Scientist: A lone tryptophan sits among the helices of our target, the mitochondrial import inner membrane translocase subunit TIM8 from Cryptococcus neoformans var. neoformans serotype D.

The target sequence is: MSAPTSIPALDEASKKELESFLEQEQAKAKLQASIHELTNTCWNTCITGGISSKFSKSEAQCLENCVDRFLDSSLYIVRQIEAQKQQI

The starting design, an 84-residue minibinder, is: MSKEELLEKRKEELKKEIEELKKEFEKAGLDFLAEALEDFRDELFDFIERIVDPYDIDEEEFERLKKVSDAFLEIYRFIKKELN

Modelled complex:
């Protein structure tokens, strides 16, 4: 068997391209997961009435406030996705 | 229009808007958001079926449902606006 084998490293441009792709994919996954978690969190937090209860004004207001709270988080994640696109 | 018909009309409006948003995300190359919208659609309709009785919904309850469902869609409208 010949001399010790080394695996050629990816060149720096290829490494940066791969890293950028992985970061973008992670940001997309985080956004999707955050939206799903938001939906579940808002339902579970705000819907407190029993089976026979009407959908109340206070439950509706709670849901609207819950959504408003998470819009700022969505903006932050969208800006991360936008920043990674511009690196290309 | 009967209360049941009003709720079905609202569901159809939501389906149309969700499908329109999905197509716009697909056109923009944001397929992961189109997939999230399908999941959201299923969760939203399950919520509607749990929170209101179509045979005993009053106008105030219907207007609250309409406003809340619009608020949840604003998340996706906001994302579409920011990524376009």
């Amino acid at each position: 068997m010949s001399a010790p084998t080394s695996i050629p490293a990816l060149d720096e441009a290829s490494k940066k391209e791969l890293e950028s792709f992985l970061e973008q994919e992670q940001a997309k996954a985080k956004l999707q997961a955050s939206i799903h978690e938001l939906t579940n969190t808002c339902w579970n937090t705000c819907i407190t009435g029993g089976i026979s209860s009407k959908f109340s004004k206070s439950e509706a207001q709670c849901l609207e406030n819950c959504v408003d709270r998470f819009l700022d988080s969505s903006l932050y994640i969208v800006r991360q996705i936008e920043a990674q696109k511009q690196q290309i | 229009m009967s209360k049941e018909e009003l709720l079905e009309k609202r569901k159809e409006e939501l389906k149309k808007e969700i499908e329109e948003l999905k197509k716009e995300f697909e056109k923009a190359g944001l397929d992961f958001l189109a997939e999230a919208l399908e999941d959201f659609r299923d969760e939203l309709f399950d919520f509607i079926e749990r929170i209101v009785d179509p045979y005993d919904i009053d106008e105030e309850e219907f207007e609250r449902l309409k406003k809340v469902s619009d608020a949840f869609l604003e998340i996706y409208r906001f994302i579409k606006k920011e990524l376009n």

Colleague: Every structure and outcome here is computed rather than measured, so real binding may differ. Each mutant is compared with the baseline, the best binder so far.

Scientist: Binder D56 forms a salt bridge and a backbone hydrogen bond with target K54, while V68 rests on target F55, A60 and L63. Would D56V with V68G be expected to raise or lower binding?

Colleague: Lower it, most likely, and by a lot. No reliable pose emerges. Losing the charge pair could hurt, as could a glycine that removes packing and loosens helix 3.

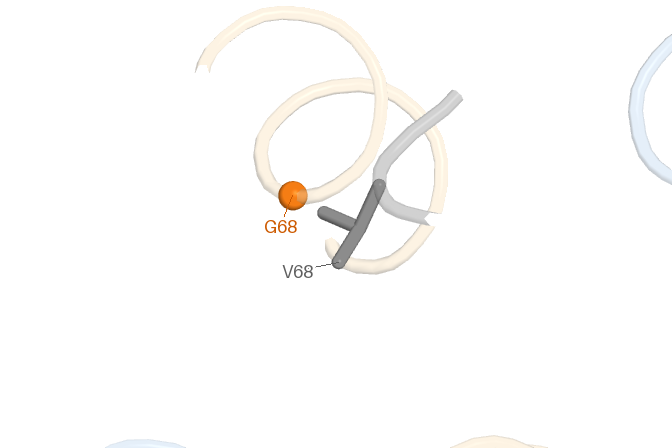
V68G, with no target residue near enough to draw; close-ups show old side chains gray, new ones orange and target residues blue. These views use one predicted model apiece and draw its polar contacts as dashes; the text goes by what most predictions agree on, which may be fewer bonds.

Scientist: Binder F32 touches target K28, F47 lies against target W43, I47, F55 and L63, and A71 grazes target E64 and V67. Does the F32E, F47I, A71Y mutant gain or lose affinity?

Colleague: Neither; predicted affinity is conserved, though the pose shifts. E32 and Y71 hydrogen-bond to target H36 and D68 respectively, perhaps offsetting lost contacts with target L63 and K54.

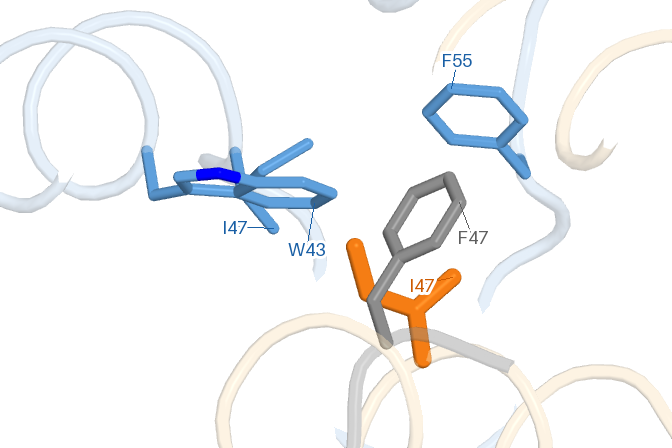
F47I beside target W43, I47 and F55.

Scientist: Binder D31 has no lasting contact, and Y76 leans on target I35. Does D31N with Y76F strengthen the hold?

Colleague: No, modelled binding stays roughly where it is. F76 still meets target I35, suggesting that this contact needs no hydroxyl.

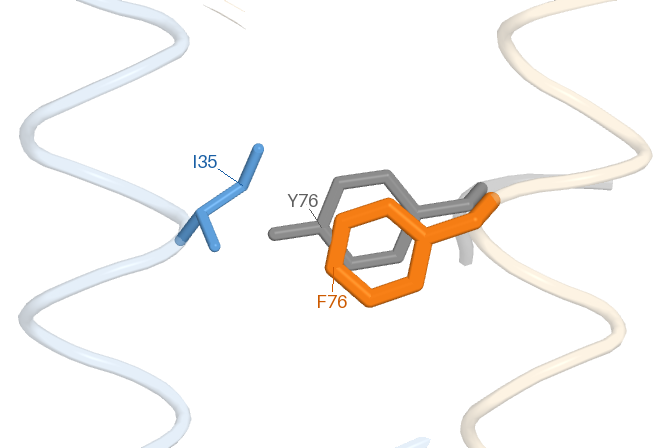
Y76F beside target I35.

Scientist: In helix 3, I75 contacts target L38, V67 and L71, and F78 covers target L71 and L75. Would I75R with F78E raise or lower binding?

Colleague: Neither, by prediction. Both keep target L71 but give up some hydrophobic contact. A new salt bridge from R75 to target D68 may compensate.

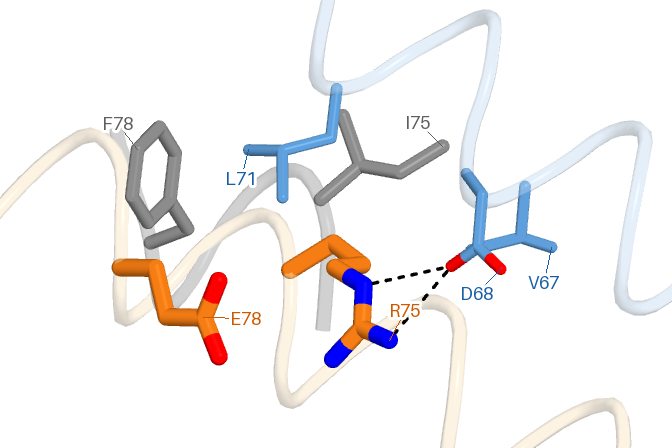
I75R and F78E beside target V67, D68 and L71.

Scientist: Binder P54, ending helix 2, has no stable contact, and A71 only brushes target E64 and V67. Does the P54F, A71K mutant gain or lose affinity?

Colleague: It gains predicted affinity and becomes the baseline. F54 lies against target W43, I47 and the G49 to I51 stretch. K71 runs along target E64 and V67 and forms a salt bridge with D68. Either the added hydrophobic burial or the matched charges could explain the gain.

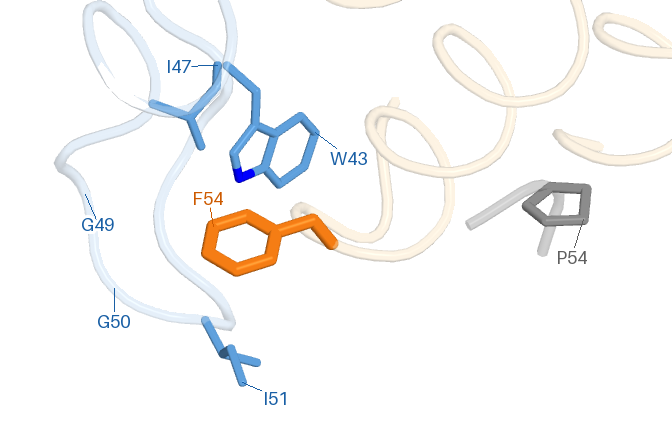
P54F beside target W43, I47, G49, G50 and I51.

Scientist: Besides that F54 patch, binder L33 skims target L31 and I81, and I57 skims target F55. Do L33I, F54N and I57S strengthen the hold?

Colleague: No, computed binding is about level. I33 contacts target I81, N54 hydrogen-bonds to the backbone of target G49, and S57 has no regular partner. A polar contact may be able to stand in for the ring.

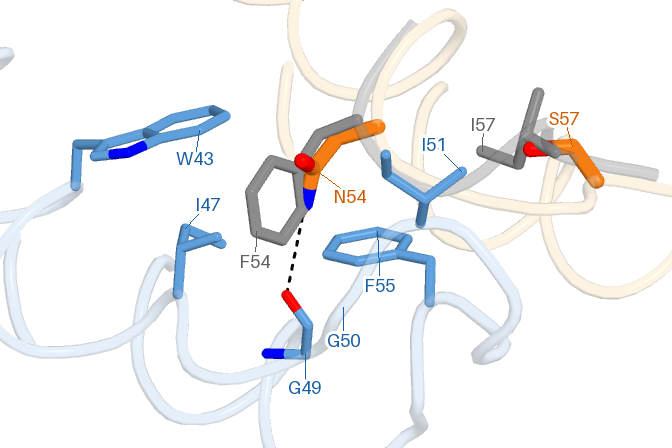
F54N and I57S beside target W43, I47, G49, G50, I51 and F55.

Scientist: In helix 2, E35 pairs with target K28 but sits near the like-charged E25, and F40 touches target I35. Would E35L with F40M raise or lower binding?

Colleague: Neither; it is expected to stay about the same. L35 loses contact and M40 hardly reaches target I35. Removing a repulsion along with an attraction may even out.

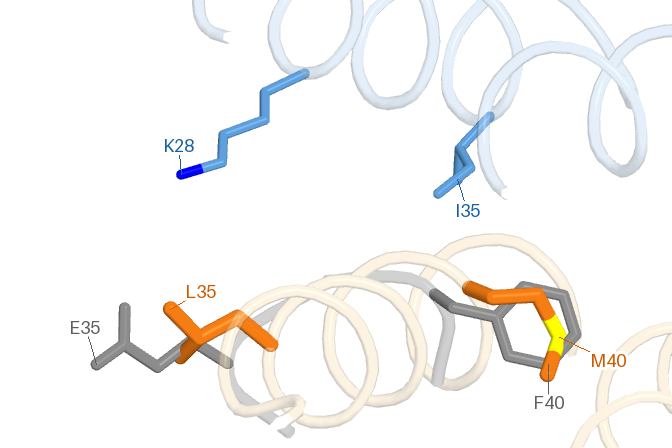
E35L and F40M beside target K28 and I35.

Scientist: Binder R64 hydrogen-bonds to the backbone of target F55 and lines S56, K57 and A60. Binder K71 pairs with target D68, and binder E82 touches target V78. Does the R64Y, K71D, E82K mutant gain or lose affinity?

Colleague: It loses predicted affinity. Y64 keeps the packing without the hydrogen bond, D71 loses the salt bridge and sits near target E64, and K82 still meets target V78. Charge repulsion and the missing bonds are plausible causes.

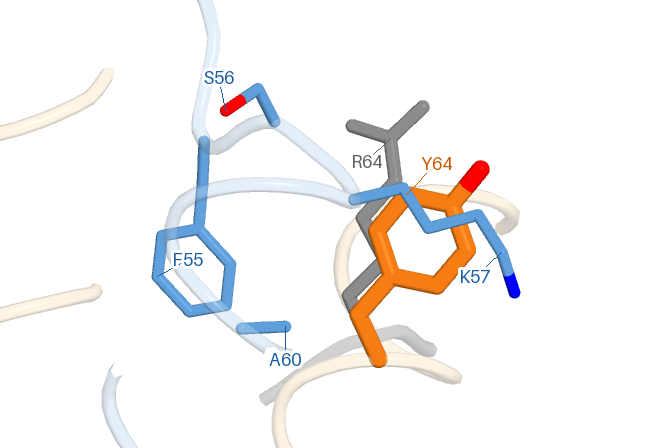
R64Y beside target F55, S56, K57 and A60.

Scientist: In helix 2, D39 touches target Q32, while E43 contacts target I35 and hydrogen-bonds to H36. Does D39I with E43D strengthen the hold?

Colleague: Yes, slightly, in the prediction, and both mutations join the baseline. I39 settles against target H36, while the shorter D43 just grazes target H36 and T39. The new packing may help, as may a backbone hydrogen bond between binder F32 and target Q32.

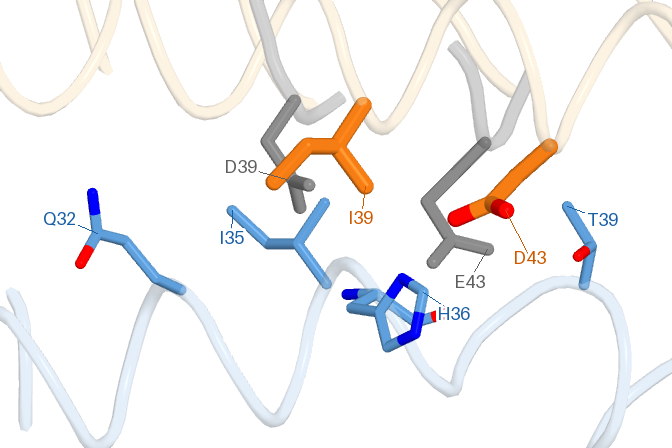
E43D and D39I beside target Q32, I35, H36 and T39.

Scientist: L21 in helix 1 has no lasting target contact, and loop residue I57 brushes target F55. Would L21I with I57L raise or lower binding?

Colleague: Neither, as modelled. L57 sits more fully against target F55, but binder L65 loses that contact, so this may be an even trade.

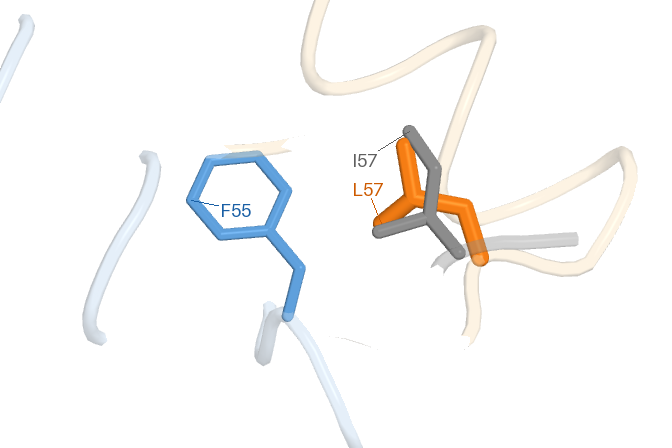
I57L beside target F55.

Scientist: The baseline thus still has I57 brushing target F55, and Y76 on target I35. Does the I57L, Y76F mutant gain or lose affinity?

Colleague: It gains a little predicted affinity and becomes the baseline. L57 meets target F55, F76 keeps target I35, and binder F40 picks up target T39. Each mutation also appears in a neutral mutant, and the contacts don't clearly explain the difference.

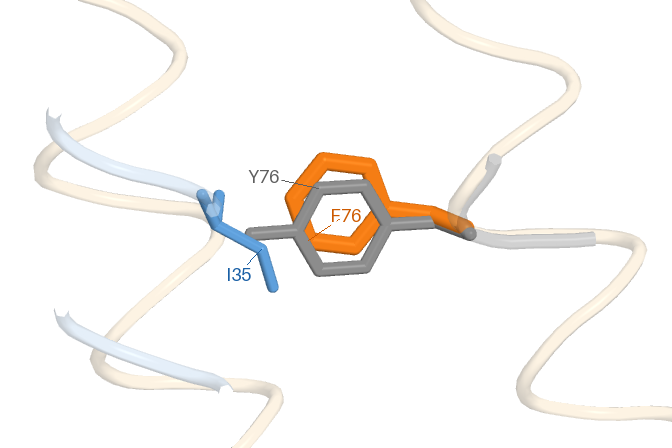
Y76F beside target I35.

Scientist: Binder R64 holds the backbone of target F55, though close to the positive K57, and F76 rests on target I35. Does R64D with F76I strengthen the hold?

Colleague: No, predicted binding gets much weaker, and the pose moves. D64 forms a salt bridge with target K57 but loses the arginine's hydrogen bond and packing, and I76 loses contact. One charge pair apparently cannot replace the reach of the larger side chains.

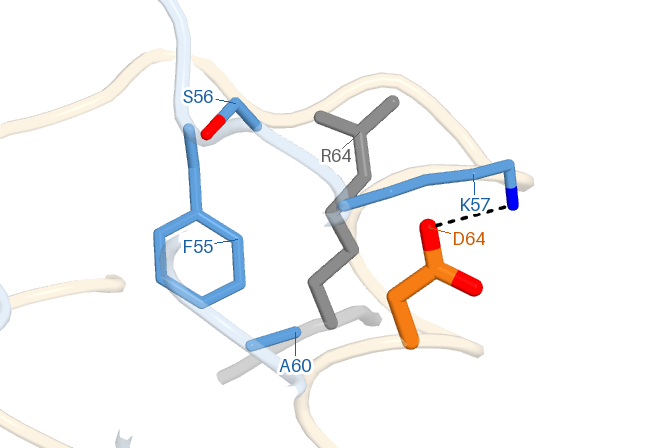
R64D beside target F55, S56, K57 and A60.

Scientist: Binder F32 contacts target K28, Q32 and I81, and K71 pairs with target D68. Would F32L with K71D raise or lower binding?

Colleague: Lower it sharply, by prediction, leaving no trustworthy pose to inspect. Both mutants carrying K71D fare worse, which suggests that an acid is unwelcome beside target E64 and D68, though neither isolates it.

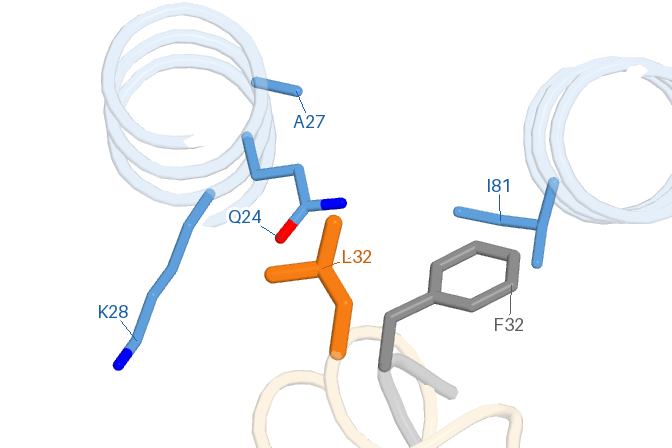
F32L beside target Q24, A27, K28 and I81.

Scientist: Binder S2, near the N-terminus, and R41, in helix 2, make no stable contact, while E61 in helix 3 lies against target K54 and F55. Does the S2T, R41K, E61G mutant gain or lose affinity?

Colleague: It gains computed affinity, and all three mutations enter the baseline. T2 and K41 remain off the interface, and G61 scarcely touches target F55. However, binder Y55 gains target I47 and E59, and D56 regains its salt bridge to target K54. Glycine may let the neighboring loop settle, though its effect isn't isolated.

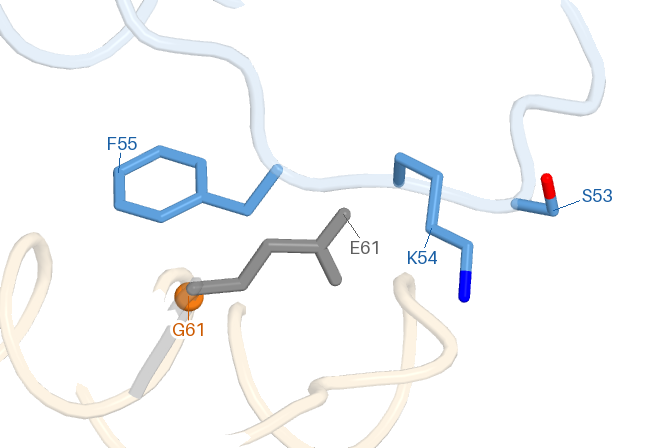
E61G beside target S53, K54 and F55.

Scientist: Binder I39 touches target H36, Y55 spans target I47 and S53 to F55 and hydrogen-bonds to E59, and K67 grazes target E64. Do I39H, Y55R and K67H strengthen the hold?

Colleague: No, expected binding hardly moves. R55 pairs with target E59 and hydrogen-bonds to S53 and the G49 and G50 backbone, while H67 hydrogen-bonds to target E64. But H39 loses contact and binder D56 loses its salt bridge, possibly cancelling those gains.

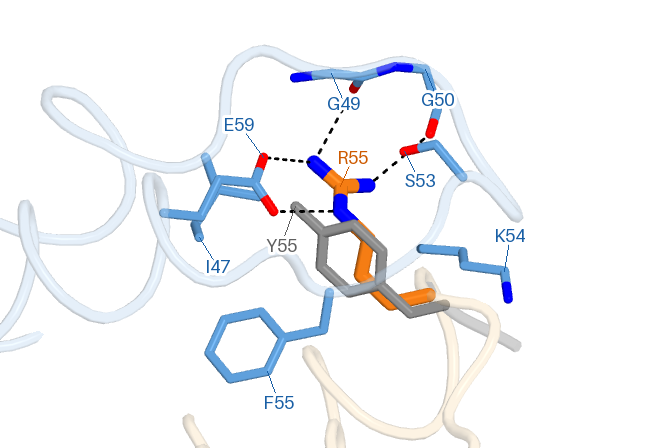
Y55R beside target I47, G49, G50, S53, K54, F55 and E59.

Scientist: Which design is best overall?

Colleague: The one carrying S2T, D39I, R41K, E43D, P54F, I57L, E61G, A71K and Y76F. It is predicted to bind far better than the start, with a confidently modelled interface.

Its sequence is: MTKEELLEKRKEELKKEIEELKKEFEKAGLDFLAEALEIFKDDLFDFIERIVDFYDLDEEGFERLKKVSDKFLEIFRFIKKELN

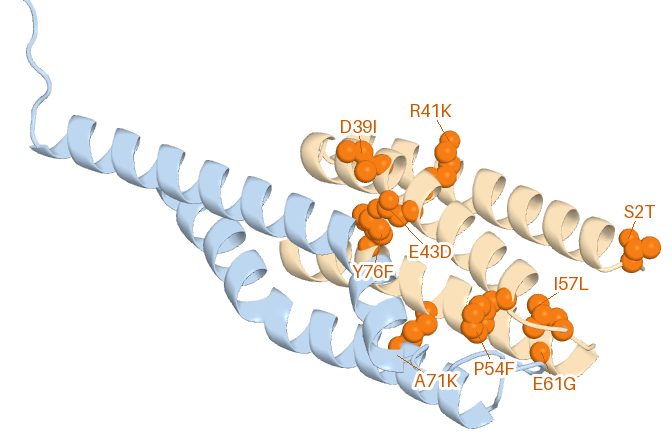
The final complex, with the target pale blue, the binder pale orange and side chains that differ from the start as orange spheres.

Scientist: So what does this target want from a binder?

Colleague: The predictions favor a long hydrophobic face. Binder F47, I51 and F54 gather around target W43, and L57 meets target F55. Binder F32, I39, F40, V68, F72, I75, F76, F78, I79 and L83 line the target's helices.

Around that face, they favor well-placed polar groups: lysine at binder position 71 for target D68, arginine at 64 for the backbone of target F55, and a loop whose Y55 and D56 reach target E59 and K54, perhaps helped by glycine at 61. Binder positions 54, 75 and 78 can accept polar residues, at least in mutants that make new polar contacts.

They disfavor mutants with aspartate at 64 or 71, and the pairing of glycine at 68 with loss of D56. Since every mutant combines mutations, these preferences for individual positions remain inferences.